# Nanobody variants against a cytochrome c oxidase subunit

The target was a cytochrome c oxidase subunit from Pancrustacea.

Target sequence: MSPSVDSKEEIQFRTAPFDPRFPNTNQTRYCYTSFLDYHRCQKARGTDYEPCQYFKRVYTSMCPNAWVEKWNTQIEEGTFAGKI

Starting nanobody, numbered sequentially along the chain: QVQLVESGGGLVQPGGSLRLSCAASGFEDEGLLPDYIGWFRQAPGQGLEAVAAINAFNGKTYYADSVKGRFTISRDNSKNTLYLQMNSLRAEDTAVYYCAAEAFDMVDPDDVFDYWGQGTLVTVSS

The predicted pose of the binder on its target:
């Protein structure tokens, strides 16, 4: 389903009407979901389960370091918002 | 609560410049992660027009053809502030300018929400 030019009236950046690169570049969500999947994998399979490291390689390459540092601190403090 | 607060609007002569600011807050407290943030405008009697946007992740910018080369969007992440530098202003740029953001829920990333400021008036007149 292609984005609509009429999305001006709905005002959603996900489908920004004037640059098709907006709808196809959701790297923030990909970064964040890879971070979740790493921690979910470790919780489900254990910290020594090597295949979880795939997700860590993804979020390390995709996410700004400052975001990862903040999220890791939040996990340690028990304030992280994501479902892990 | 999420808040977007615009400032910097006013009266300016054609050919002049203004810089709009948008102070953003509350996304983290509400468990939201911004994906895009940008500027929209609405001229009297017209529909809403996207002016410029910036991707929160990689900083890539986008501009409407009508402002390309004259307007510059930028962010100061340390201040959670979005800027729109408007140069070579024309009467047709007269509008209420809104800061807006799209964010997703960190608990359920498929939940996406739009947030809007109250707007700041820019009048370009001789």
């Amino acid at each position: 389903m292609s984005p609509s030019v009429d999305s001006k009236e709905e005002i959603q950046f996900r489908t920004a009407p004037f640059d098709p690169r907006f709808p196809n570049t959701n790297q923030t969500r990909y970064c964040y979901t890879s971070f979740l999947d790493y921690h979910r994998c470790q919780k489900a399979r254990g910290t020594d389960y090597e295949p979880c490291q795939y997700f860590k390689r993804v979020y390390t390459s995709m996410c700004p370091n400052a975001w990862v540092e903040k999220w890791n601190t939040q996990i340690e403090e028990g304030t992280f918002a994501g479902k892990i | 609560q999420v808040q977007l607060v615009e400032s910097g609007g006013g009266l300016v002569q054609p050919g002049g410049s203004l810089r709009l600011s948008c102070a953003a807050s509350g996304f983290e407290d509400e468990g939201l992660l911004p994906d895009y943030i940008g500027w929209f405008r609405q001229a009297p009697g017209q529909g809403l027009e996207a002016v410029a946007a910036i991707n929160a992740f990689n900083g890539k910018t986008y501009y409407a053809d009508s402002v390309k080369g004259r307007f510059t969007i930028s962010r100061d992440n340390s201040k959670n502030t979005l800027y729109l530098q408007m140069n070579s202003l024309r009467a047709e740029d007269t509008a209420v300018y809104y800061c807006a953001a799209e964010a997703f829920d960190m608990v359920d990333p498929d939940d996406v929400f739009d947030y809007w400021g109250q707007g700041t008036l820019v009048t370009v007149s001789s």

Every structure and outcome described here came from computational prediction, and none was measured in an experiment.

## 1. Candidate D35E + F57I

D35E + F57I rendered the nanobody more potent in predicted binding, and this candidate became the working design. The starting nanobody could not be placed reliably on the target. Now E35 in CDR1 lay against target N26 and T28 and hydrogen-bonded to the backbone of Q27, T28 and R29. I57 in CDR2 nestled against target Q27, T28, C31, P64 and W67. Glutamate's longer reach and isoleucine's smaller bulk may both have helped, but neither was tested alone.

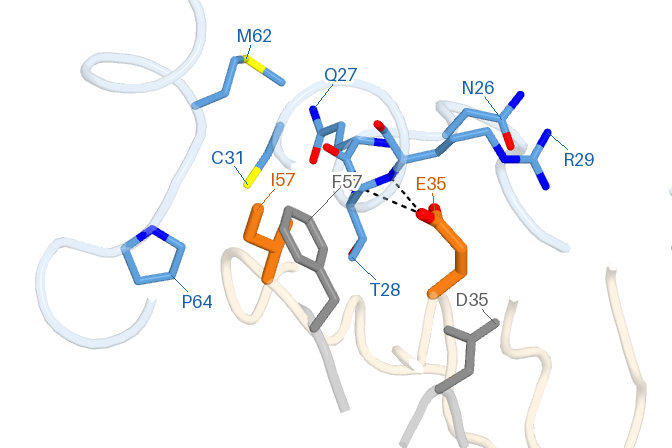
D35E and F57I beside target N26, Q27, T28, R29, C31, M62 and P64, with old side chains gray, new ones orange and target residues blue. Throughout, dashed lines are the polar contacts of just the one model drawn; only those that persist from model to model count as bonds in the text.

## 2. Candidate F104W + Y115M

In the F104W + Y115M variant, the predicted interaction was greatly weakened. Within CDR3, F104 had rested against target T28, R29 and Y32, while Y115 had made no consistent contact. Afterward, no reliable binding mode remained. The larger tryptophan may not have fitted, although Y115M could also have disturbed the loop.

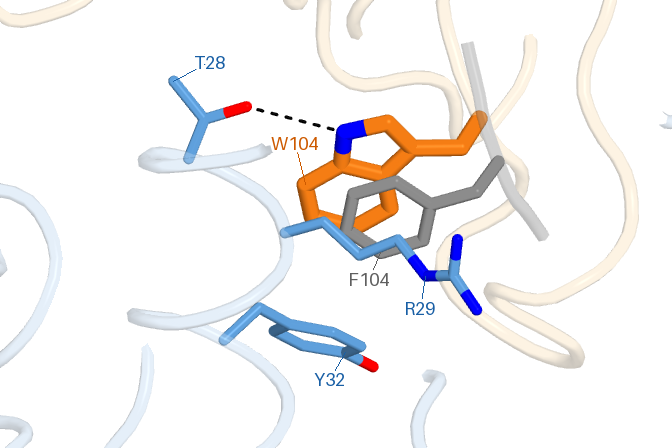
F104W with target T28, R29 and Y32.

## 3. Candidate E102L + V112H

Honestly, the E102L + V112H mutant looked like a large step backward in the predictions. In CDR3, E102 had only grazed target P17 and F18, and V112 had brushed target R29. Such faint contacts did not explain why the mutant could no longer be placed with confidence.

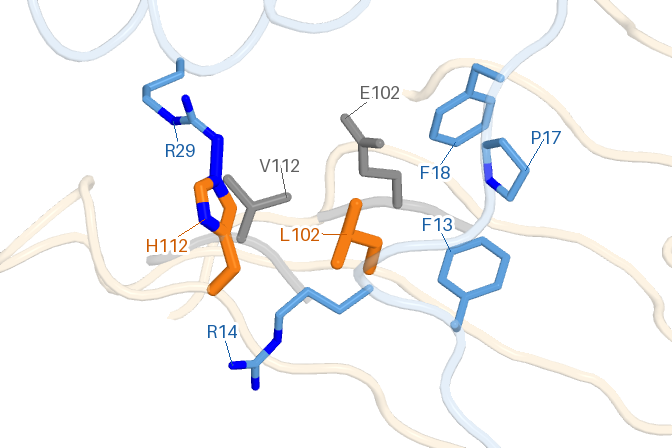
E102L and V112H with target F13, R14, P17, F18 and R29.

## 4. Candidate N55L

N55L made the nanobody a far more potent predicted binder and was carried forward. This CDR2 position only skimmed target T25 and Q27, both before and after. The nanobody shifted, and its I57 lost contact with target T28. Exchanging a polar amide for a hydrophobic side chain may have favored a better loop arrangement, but the contacts alone did not account for the gain.

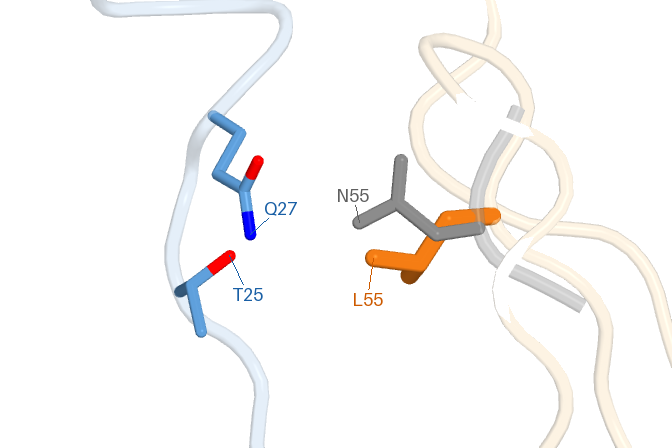
N55L with target T25 and Q27.

## 5. Candidate G31N + P34I

In the G31N + P34I variant, the modelled interaction was strengthened, and both CDR1 mutations joined the working design. G31 had lacked a steady partner, whereas N31 lay against target A81. I34 kept proline's backbone hydrogen bond to target T28. Elsewhere, binder V107 also reached target A81, while binder L33 left target T28. Better coverage of A81 was a plausible reason, with neither mutation's share isolated.

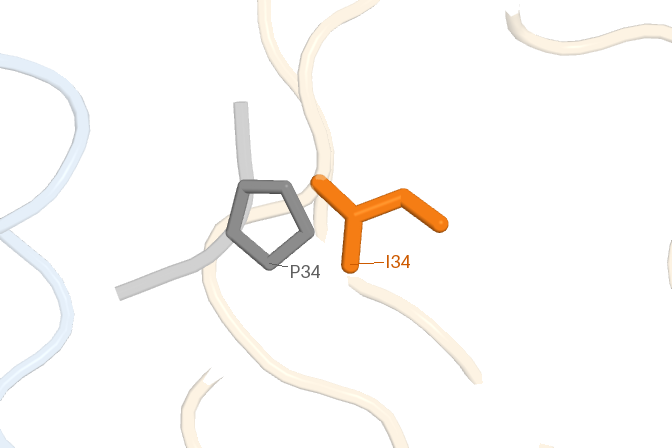
P34I, with no target residue near enough to be drawn.

## 6. Candidate A56Y + P109E

The A56Y + P109E mutant looked like a step backward in predicted binding. In CDR2, A56 had grazed target T28 and W67, and Y56 grazed only W67. In CDR3, E109 retained proline's packing against target Y32 and T33, adding contact with L36, a backbone hydrogen bond to R29 and a salt bridge to R40.

Binder L33, N58 and M106 gained contacts with target T28, Q27 and W71, respectively, but binder M106 left target A81 and binder V107 left target K83. Those losses, tyrosine's bulk or the removal of a rigid proline may have outweighed the attractive new interactions.

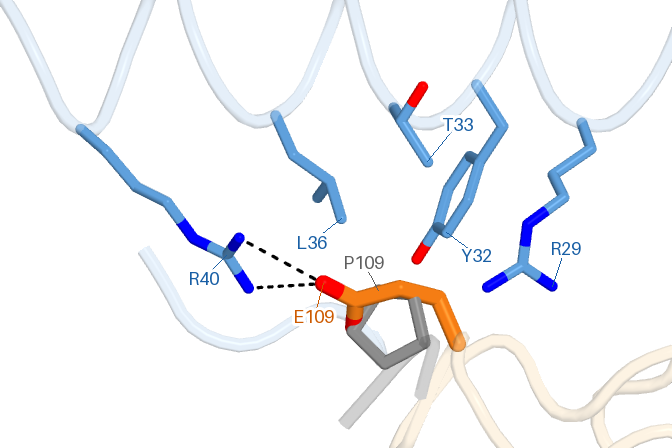
P109E with target R29, Y32, T33, L36 and R40.

## 7. Candidate Y36F + Y62H

Y36F + Y62H left the nanobody about as potent in predicted binding, so the working design stood. CDR1 position 36 had no steady target partner with or without its hydroxyl. In CDR2, H62 lay against target F22 and P23 as tyrosine had, suggesting that either flat ring could cover this nonpolar patch.

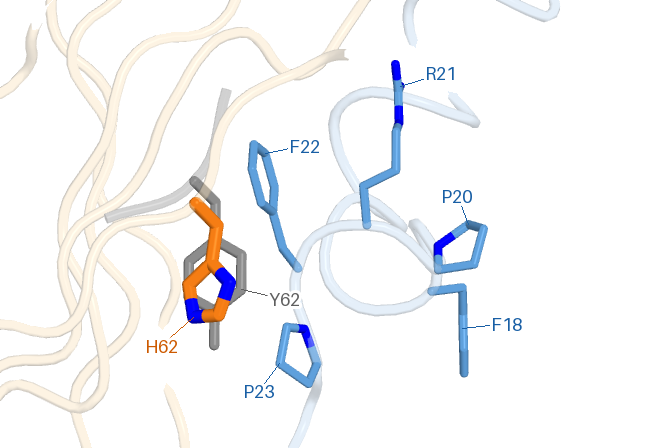
Y62H with target F18, P20, R21, F22 and P23.

## 8. Candidate E35S + Y62N

In the E35S + Y62N variant, the computed interaction was weakened. S35 touched target T25 and T28 but lacked glutamate's hydrogen bonds to the backbone of Q27, T28 and R29. N62 still met target F22 and P23. As the nanobody moved, its I34 lost the bond to target T28, its L33 met T28, and its M106 traded target A81 for W71. Serine was probably too short to replace glutamate, though Y62N may have contributed.

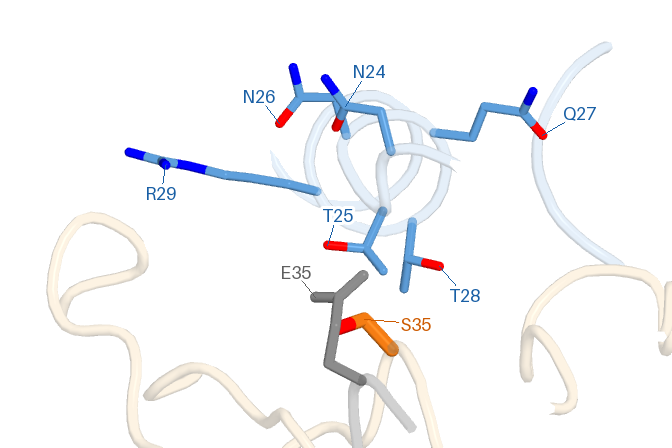
E35S with target N24, T25, N26, Q27, T28 and R29.

## 9. Candidate I57G + E102A

Frankly, the I57G + E102A mutant looked like a predicted setback. I57 had fitted against target Q27, C31, P64 and W67, whereas glycine offered only a backbone hydrogen bond to T28. A102 grazed target P17, where E102 had by now had no steady partner. The nanobody shifted, bringing its L33 onto target T28 and its D114 onto target P17, and breaking its I34 bond to T28. Lost hydrophobic packing at position 57 seemed the likelier cause.

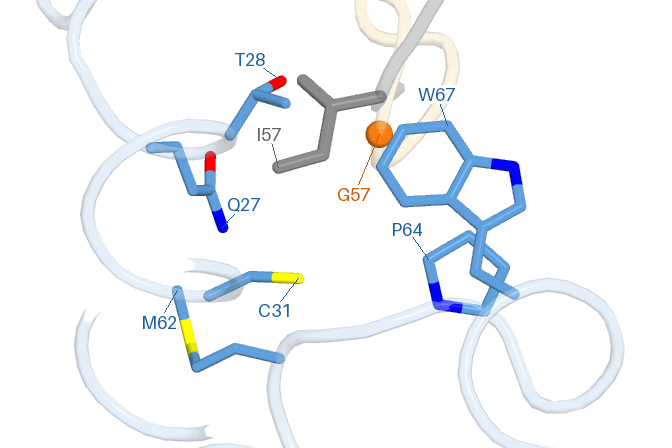
I57G with target Q27, T28, C31, M62, P64 and W67.

## 10. Candidate N31M + M106I

N31M + M106I rendered the nanobody far less potent in predicted binding. M31 still met target A81, and I106 in CDR3 kept methionine's backbone hydrogen bond to target Y32 and its packing against Y32 and A81. The changes lay nearby: binder L33 exchanged target W71 for T28, binder I34 lost its bond to T28, and binder V107 left A81. Branched isoleucine or the longer side chain at 31 may have displaced these neighbors.

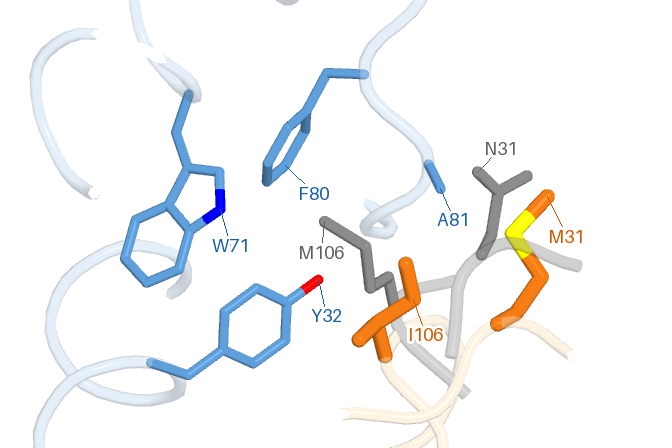
N31M and M106I with target Y32, W71, F80 and A81.

## 11. Candidate V107I

In the V107I variant, the predicted interaction was preserved, and the working design kept valine. V107 in CDR3 had touched target A81 and K83, while isoleucine touched only K83. The position apparently tolerated a slightly larger aliphatic side chain, and its A81 contact seemed dispensable.

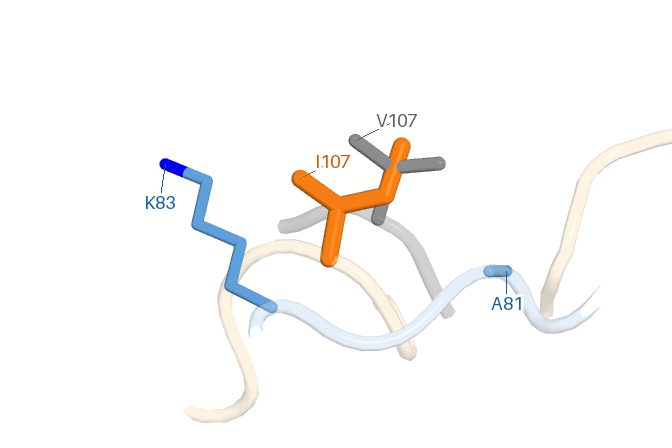
V107I with target A81 and K83.

## 12. Candidate Y36T + M106D

The Y36T + M106D mutant looked like a major step backward in predicted binding, with no trustworthy placement on the target. M106 had lain against target Y32 and A81, with a backbone hydrogen bond to Y32. Burying a charged aspartate there would probably be costly. Binder Y36 had no steady target contact, but losing its ring might have unsettled the nanobody's own loops.

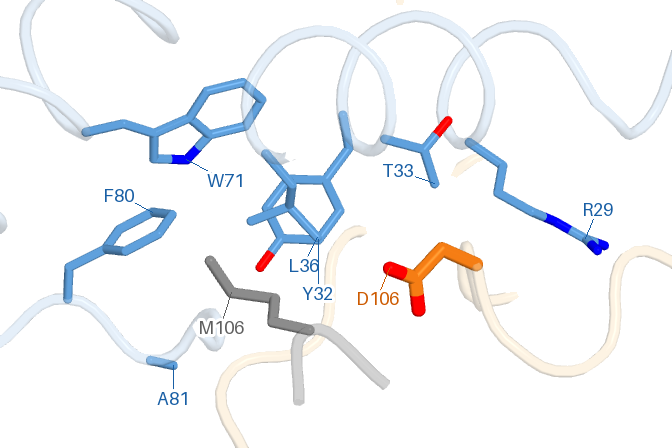
M106D, laid onto the working design's pose, with target R29, Y32, T33, L36, W71, F80 and A81.

## 13. Candidate V112A

V112A made the nanobody neither clearly more nor less potent in modelled binding, and was not adopted. Alanine brushed target R29 just as valine had. The earlier loss with E102L + V112H therefore probably came from what was introduced rather than from a need for valine.

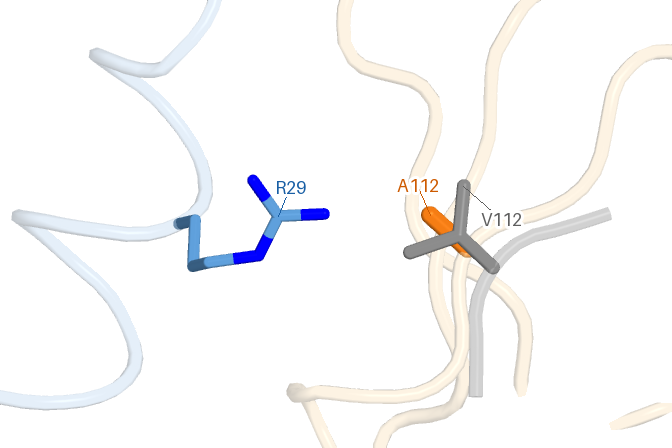
V112A with target R29.

## 14. Candidate E102S

In the E102S variant, the computed interaction was essentially preserved, and the working design stayed unchanged. Neither residue engaged the target consistently, although the nanobody shifted and its E35 gained a hydrogen bond to target T28. The charge at 102 seemed unnecessary, which supported, without proving, I57G as the main problem in candidate 9.

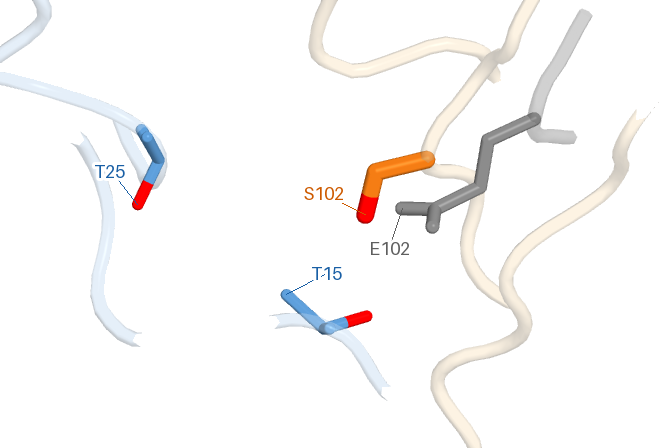
E102S with target T15 and T25.

## 15. Candidate Y62M + D110Y

Honestly, the Y62M + D110Y mutant looked like a wash in the predictions, and it was not kept. M62 met target R21 and F22 instead of F22 and P23. In CDR3, Y110 settled against target R29, which aspartate had only grazed. The nanobody shifted, and its V107 left target A81. These changes may have been minor or may have offset each other.

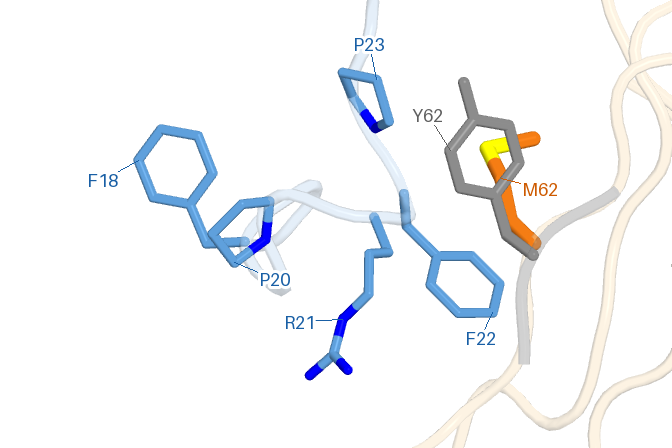
Y62M with target F18, P20, R21, F22 and P23.

## 16. Candidate A53L + D114Q

A53L + D114Q rendered the nanobody a far less potent predicted binder, with no dependable binding mode. A53 in CDR2 had sat against target F22, while D114 in CDR3 had no regular target partner. Leucine may have overfilled a space suited to a methyl group, although an effect of D114Q on loop shape could not be excluded.

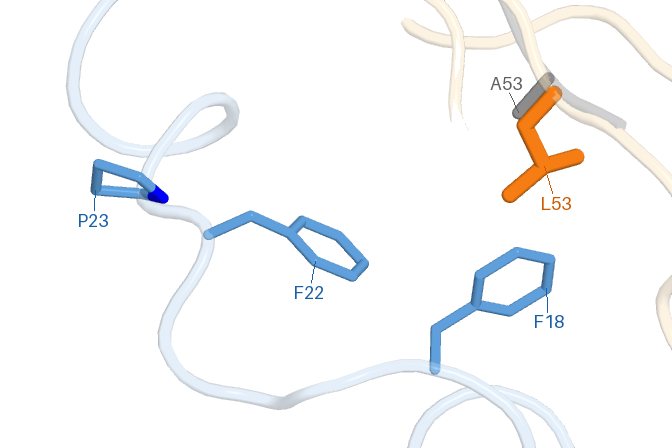
A53L with target F18, F22 and P23.

## The final design and what the predictions favored

Candidate 5 was the best overall, carrying G31N + P34I + D35E + N55L + F57I. It had a confidently modelled interface and was predicted to bind far better than the start.

Final sequence: QVQLVESGGGLVQPGGSLRLSCAASGFEDENLLIEYIGWFRQAPGQGLEAVAAILAINGKTYYADSVKGRFTISRDNSKNTLYLQMNSLRAEDTAVYYCAAEAFDMVDPDDVFDYWGQGTLVTVSS

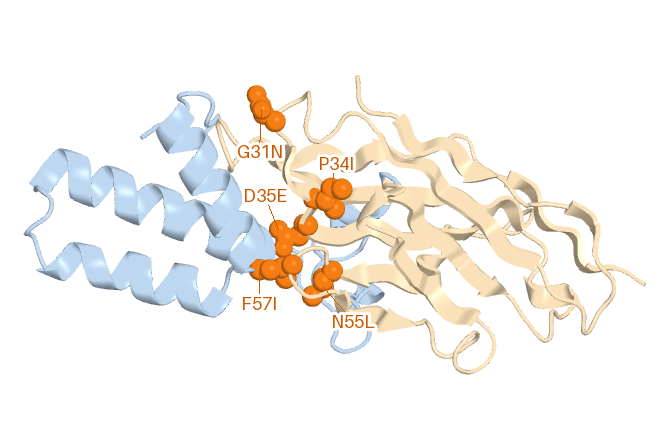
The whole final complex, with the target pale blue, the binder pale orange and side chains that differ from the start as orange spheres.

The predictions favored glutamate at binder position 35, reaching the target backbone from Q27 to R29, and a hydrophobic isoleucine at 57 against target Q27, C31, P64 and W67. Leucine at 55 gave the only gain traceable to a single mutation, despite hardly touching the target.

Around target Y32, the favored interface was largely nonpolar, built from binder L33, F104, M106 and P109. Binder N31 and V107 covered target A81, the backbone of binder I34 bonded to target T28, and binder E28 formed a salt bridge with target K70. Small binder residues A50 and A53 joined Y62 against target F22, while framework L48 met target F13. Binder positions 28, 33, 48 and 50 were never varied, so their preferences remained open.

Histidine or methionine at 62, isoleucine at 107, serine at 102 and alanine at 112 appeared tolerable. The predictions disfavored candidates that shortened 35 or 57, enlarged 53 or 104, replaced M106 with isoleucine or aspartate, or carried E102L + V112H or A56Y + P109E. Each of these cautions came from paired mutations, so blame for any single residue remained an inference.